A tyrosine, with a phenylalanine beside it, sits in a loop near the start of our target, just ahead of a helix bearing several acidic side chains. The target is an archaeal protein containing the N-terminal domain of the transcription regulator TrmB, and the binder is a 121-residue nanobody. None of these binders was made or tested, so every structure and binding effect is a prediction.

Target: MTVKAQKKEYFSPIQDKILERLEVSGSLTRRDLVRVLNTPRTTIYDNLVKLEKRKLVEKISRSTGNRGRPLIFWKIKK

Starting nanobody: EVQLVESGGRLVRTGGSLRLSCAASGFTFSKYNMGWFRQAPGKEREVVAAIFRGGRITWHADFVKGRFTISRDNAKNTVYLQMNSLKPEDTAVYYCAAREAGSSTGEYQYWGQGTQVTVSS

Folding the sequences together gives this model.
Amino acid sequence: MTVKAQKKEYFSPIQDKILERLEVSGSLTRRDLVRVLNTPRTTIYDNLVKLEKRKLVEKISRSTGNRGRPLIFWKIKK
Amino acid sequence: EVQLVESGGRLVRTGGSLRLSCAASGFTFSKYNMGWFRQAPGKEREVVAAIFRGGRITWHADFVKGRFTISRDNAKNTVYLQMNSLKPEDTAVYYCAAREAGSSTGEYQYWGQGTQVTVSS
């Protein structure tokens, strides 16, 4: 069995957890994921980028009223 | 006792289609991520496709992308592999495997005995 090939072509444990939370919640901010998974911000961000490159998640922007700074949510891409 | 039982493997012609099934028992199926693997004689076992416990998140290896589709039916405790546009290179024993969602290693803990798929020219 090619255990290393499985890990290379699969989700890492943290990616698995991120995807599971997004599947259940619909969308979450990076801060939400850091808090819920008790995992450093840089680790969460790095893995969101990897998942985005694989076209598994996407960013969505939501306006926070009259200010021009949107809040960034992550969700599973279909 | 955990069991994964694959079925549906048979001889088909190049360009044909086939659907594999894997019936699961002995664990809470909806808490497990599932995968299909294959192994041709003299070659290492390789991952074909994977599906998360909720059924919405899937992954397919590049060598089968566009041709194979993994799916699951949690009410029937079954995972499927729809195989289209089959090639002789797809000839292998196909295995169903399960891993608990959120596990720290990401490795598959339970394996079926396999079903033979043979694609003739």

Numbering runs sequentially along each chain and follows no antibody scheme. Each step mutates the running best, which at first is the starting nanobody.

Let's talk about T105S, in the binder's CDR3. The starting design cannot be placed reliably on the target, so T105 has no contacts to describe. The mutation leaves predicted binding about the same. Removing a methyl group does not settle the placement, and T105 stays.

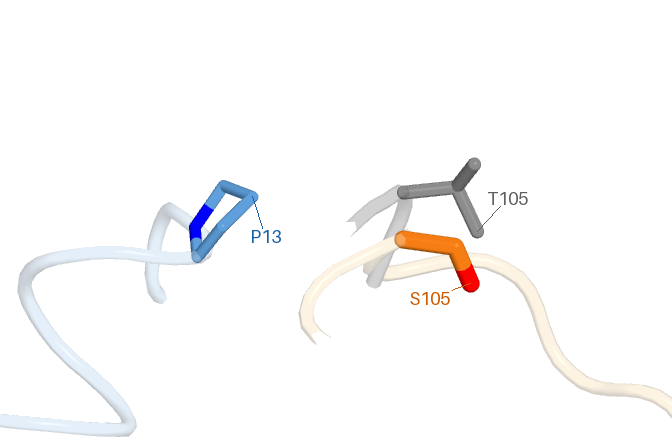
T105S near target P13, with the old side chain gray, the new one orange and target residues blue. Here and below, any dashes link polar atoms that lie close in one sampled model; some don't hold up in repeat predictions, and the text doesn't count them.

S103G removes another CDR3 side chain with no known partner. Compared with the running best, it produces roughly equivalent predicted binding. The complex remains undefined, and the mutation is dropped.

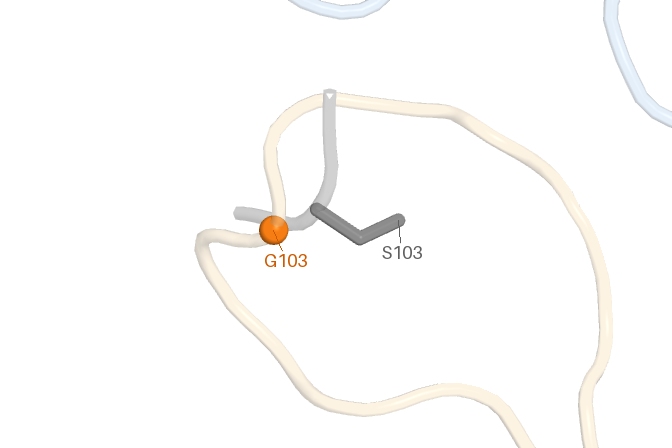
S103G, with no target residue close enough to draw.

Next come G54S in CDR2 and T105S together, again with no established contacts. Predicted binding holds about level. Neither serine is kept, though without a trustworthy complex we learn little about what these positions prefer.

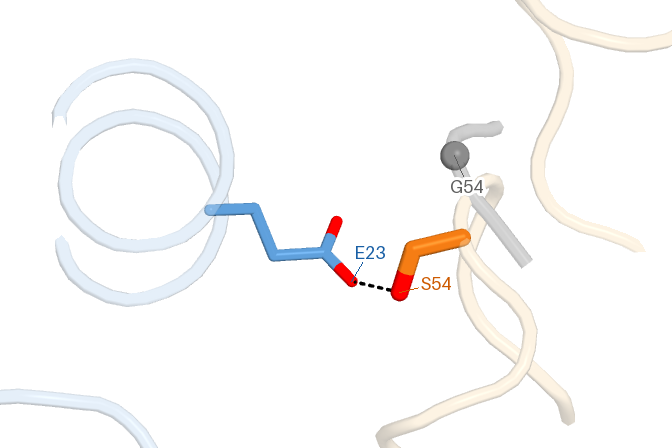
G54S with target E23.

Let's talk about N33H in CDR1 and A101P in CDR3, two more positions without assigned partners. The pair helps predicted binding, and both enter the running best. A defined complex now appears, with binder P101 resting against target E20 and binder H33 grazing target D16 and E20. Proline may stiffen CDR3 into a useful shape, but we cannot divide the credit.

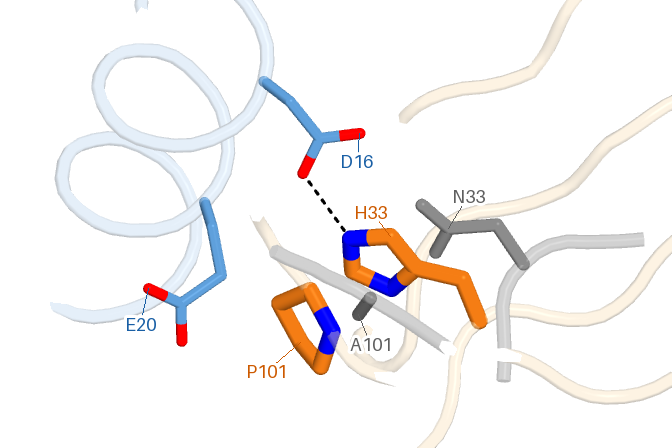
N33H and A101P with target D16 and E20.

F52K replaces a CDR2 ring that lies against target F11, D16, L19 and E20. Compared with the running best, it produces far looser predicted binding, so F52 stays. The variant has no reliable placement. Lysine might seem suited to the nearby acids, but it probably cannot replace a broad nonpolar face against F11 and L19.

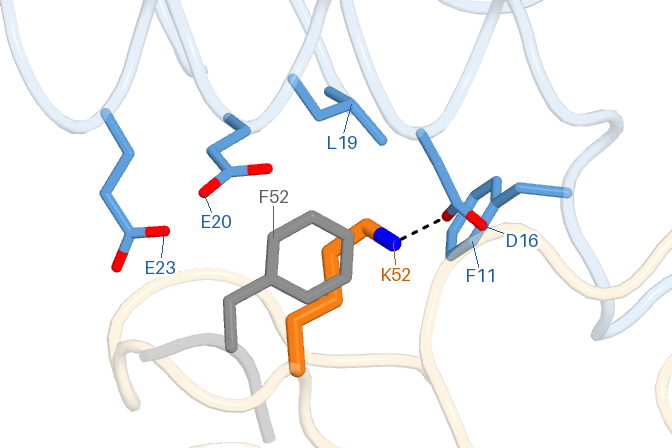
F52K with target F11, D16, L19, E20 and E23.

This step pairs G55Y with I57D. Both original residues hydrogen-bond to target E23 through their backbones, and I57 also nestles against target F11, L19, E23 and I76. Predicted binding worsens sharply, the placement becomes uncertain, and both are discarded. Aspartate would put a charge on a greasy patch beside another acid, while tyrosine may crowd the CDR2 turn. Either could be responsible.

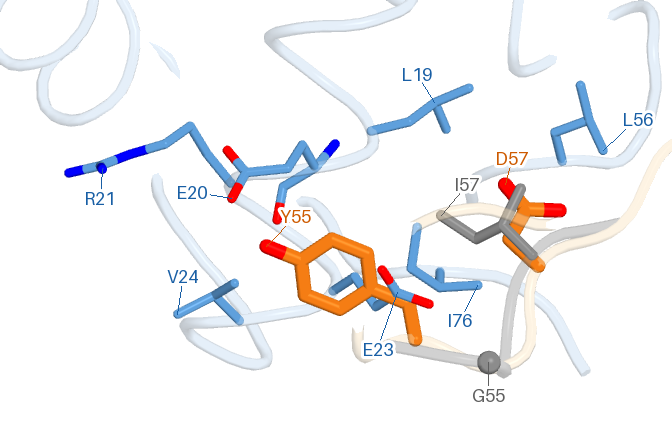
I57D and G55Y laid onto the earlier design's pose, with target residues including L19, E23, V24 and I76.

Consider R56L. Binder R56 lies against target E23, hydrogen-bonds to it through its own backbone, and also bonds to E23's backbone. The mutation helps predicted binding and is carried forward. Leucine keeps the packing and the bond from the binder's backbone, suggesting that a positive charge is unnecessary here. The nanobody also shifts: its R45 meets target M1, its T105 meets target Y10, and its W59 moves from Y10 to target E9. The gain may lie in this rearrangement.

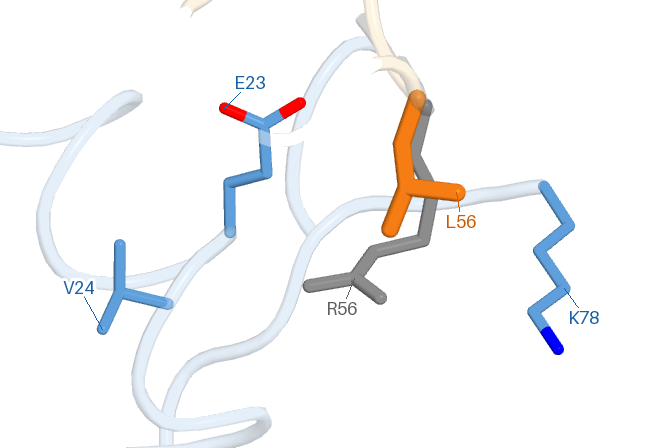
R56L with target E23, V24 and K78.

G106N adds a side chain where CDR3 only brushes target M1 and V3. Against the running best, it produces tighter predicted binding and is kept. N106 hydrogen-bonds to the backbone of target K7, plausibly securing the target's loop. In another shift, binder A50 and W59 settle against target Y10 and binder I57 against target F11, while the recently gained packing on target M1 and E9 is lost.

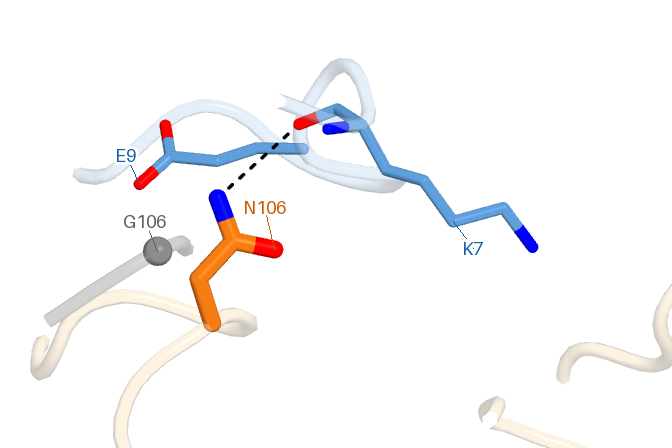
G106N with target K7 and E9.

The next mutation is R99M, at a CDR3 arginine that forms a salt bridge with target D16. Predicted binding worsens greatly, and R99 stays. No dependable complex remains. Methionine is long and flexible but uncharged, which suggests that the charge pair is an important anchor.

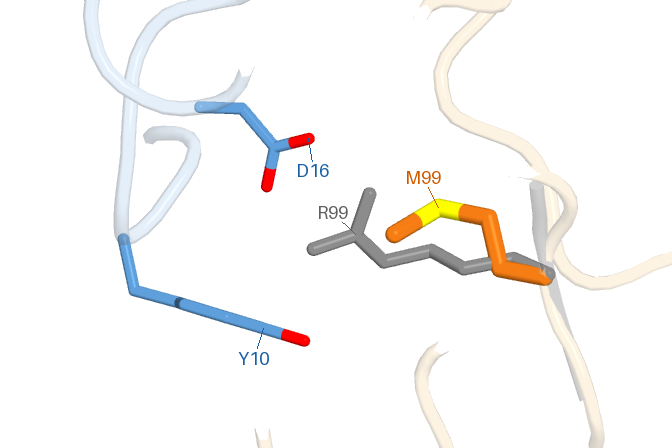
R99M laid onto the earlier design's pose, with target Y10 and D16.

Let's talk about A50L with T105I. Both original side chains touch target Y10, and T105 also hydrogen-bonds to its backbone. The pair hurts predicted binding and is dropped. Both replacements still touch Y10, and I105 reaches target F11 and D16, but it has no hydroxyl for the hydrogen bond. Elsewhere, target E20 gains hydrogen bonds from binder H33 and G102 but loses its salt bridge with binder R53. The new contacts apparently fail to repay the losses, though neither mutation can be blamed alone.

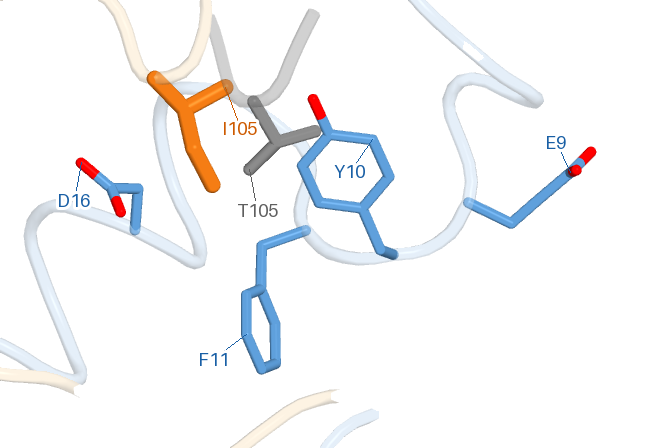
T105I with target E9, Y10, F11 and D16.

H33Y enlarges a binder ring that now rests on target E20. Compared with the running best, it produces much looser predicted binding, so H33 remains. Tyrosine contacts target F11 and hydrogen-bonds to target D16, but the nanobody moves, separating its A50 from target Y10 and breaking the backbone bond from its I57 to target E23. The larger ring seems to win local contacts at the expense of the overall fit.

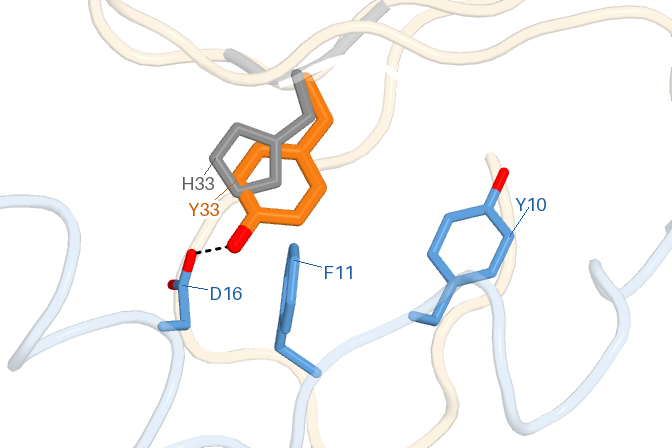
H33Y with target Y10, F11 and D16, the old binder laid onto the new pose.

With R99W we return to the binder's salt bridge with target D16. Predicted binding worsens, and the mutation is discarded. Tryptophan only skims target Y10 and D16, and binder S104, T105 and N106 lose hydrogen bonds to the target's loop. As with methionine, bulk appears to be a poor substitute for charge.

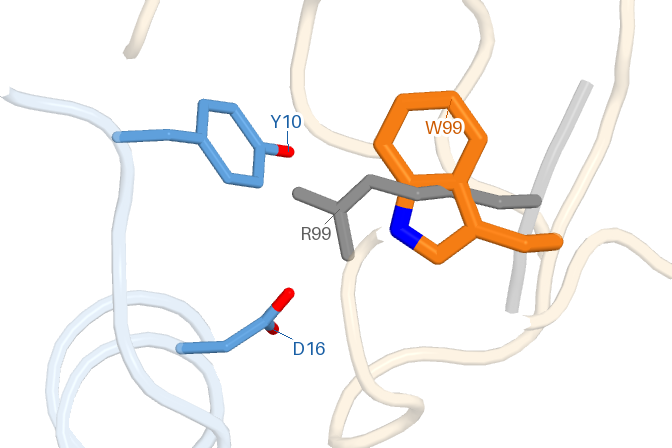
R99W with target Y10 and D16.

Now take H33R, again replacing the histidine against target E20. It hurts predicted binding badly and is not kept. Arginine makes a salt bridge with target D16, but the nanobody shifts and its R53 loses the bridge to E20. Both larger residues tried at binder position 33 reach for D16 and displace the binder, so space here is probably limited.

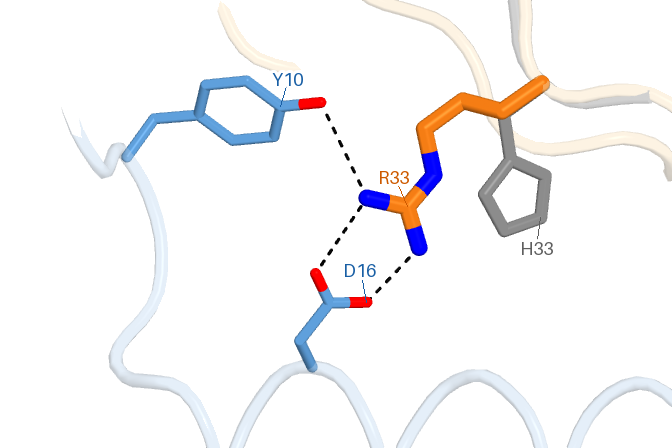
H33R with target Y10 and D16, the old binder laid onto the new pose.

F52K with W59L replaces two binder aromatics, the first touching target F11, D16, L19 and E20, the second target Y10. Relative to the running best, the pair produces far looser predicted binding, and both rings stay. The variant cannot be placed with confidence. Since F52K did similar damage alone, this says little about W59L.

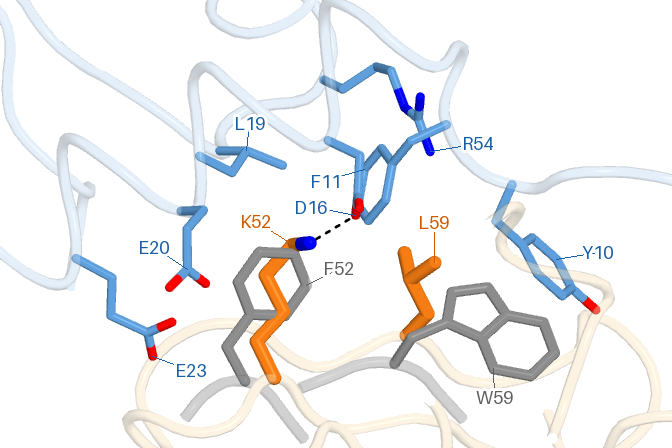
F52K and W59L with target residues including Y10, F11, L19 and E20.

Here the mutations are I57V and G102M. Binder I57 contacts target F11, L19, E23 and I76, while the backbone of binder G102 hydrogen-bonds to target D16. Predicted binding improves, and both are carried forward. Valine preserves isoleucine's contacts, including the backbone bond to E23, whereas M102 gives up the D16 bond and just brushes target K17. Binder F52 gains contact with target E23 and binder W111 with target A5, but some packing on target E20 disappears. These contacts do not clearly explain the gain.

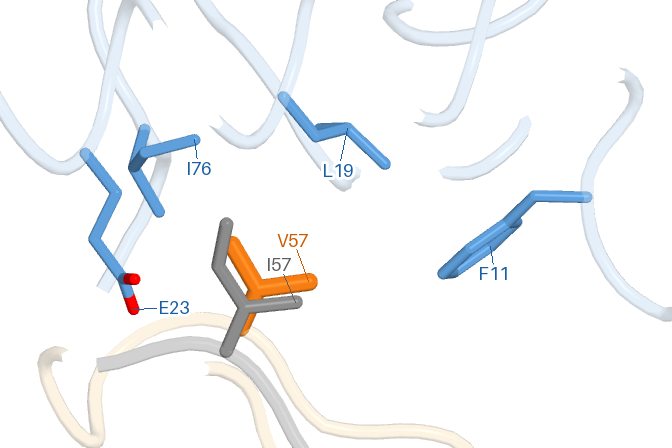
I57V with target F11, L19, E23 and I76.

Let's talk about G55V with V57I. Both binder backbones bond to target E23, and V57 sits against target F11, L19, E23 and I76. The pair severely hurts predicted binding and is rejected. V55 keeps its bond, but the nanobody shifts: I57 retains only target L19 and I76, and binder V47 and A50 leave target Y10. Isoleucine served in earlier designs, so suspicion falls on losing glycine's flexibility, although G55V is never tried alone.

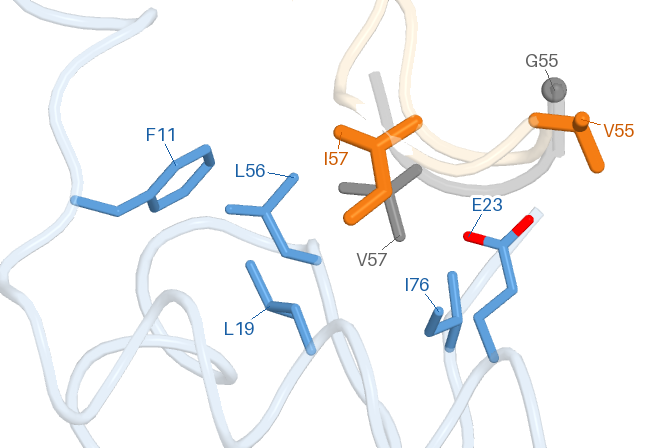
V57I and G55V with target F11, L19, E23, L56 and I76.

Now we follow G54H with S104N. Binder G54 bonds through its backbone to target E23, and binder S104 lightly touches target E9. Predicted binding worsens, and neither is kept. H54 retains the bond and leans on target E23 and V24, while N104 hydrogen-bonds to target K17. However, binder V47 and T105 lose their hold on target Y10, which may outweigh those additions.

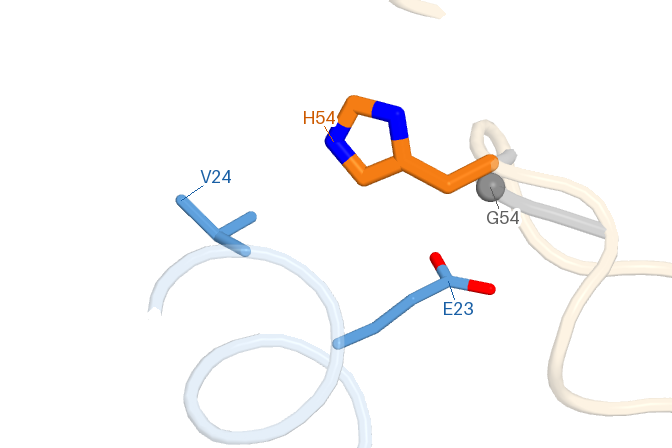
G54H with target E23 and V24.

The best design overall carries N33H, R56L, I57V, A101P, G102M and G106N. It is predicted to bind far better than the start, with a confidently modelled interface.

Final nanobody: EVQLVESGGRLVRTGGSLRLSCAASGFTFSKYHMGWFRQAPGKEREVVAAIFRGGLVTWHADFVKGRFTISRDNAKNTVYLQMNSLKPEDTAVYYCAAREPMSSTNEYQYWGQGTQVTVSS

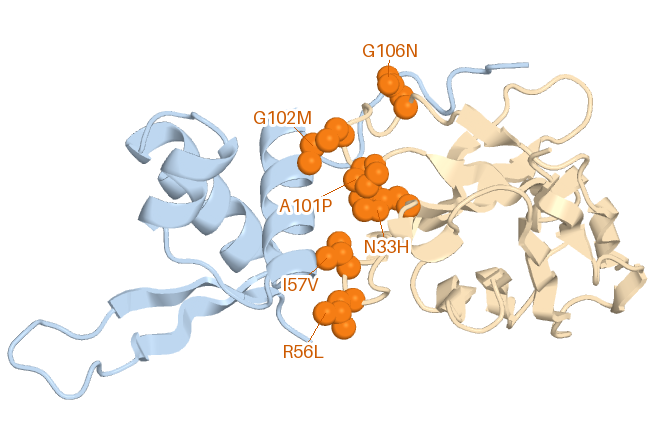
The whole final complex, with the target pale blue, the binder pale orange and side chains that differ from the start as orange spheres.

The predictions favor a binder whose CDR2 lies along the target's helix. They favor an aromatic F52 against target F11 and L19, and a branched nonpolar side chain at binder position 57 against those residues and target I76. The backbone of binder residues 54 to 57 hydrogen-bonds to target E23, with leucine preferred to arginine at 56 and glycines the safest choice at 54 and 55, though the glycine evidence comes only from paired mutations. Positive charge is favored at particular places: binder R99 opposite target D16, and binder R53 opposite target E20, where binder P101 also rests.

In the target's loop, Y10 is the tyrosine we began with. The best model surrounds it with binder V47, A50, W59, T105 and Y108, while the small polar T105 and N106 hydrogen-bond to the loop's backbone. On the binder, the predictions argue against charge at 52 and probably 57, against uncharged replacements for R99, and against side chains larger than histidine at 33. They also disfavor new contacts that come at the cost of the existing hold on target Y10, E20 or E23.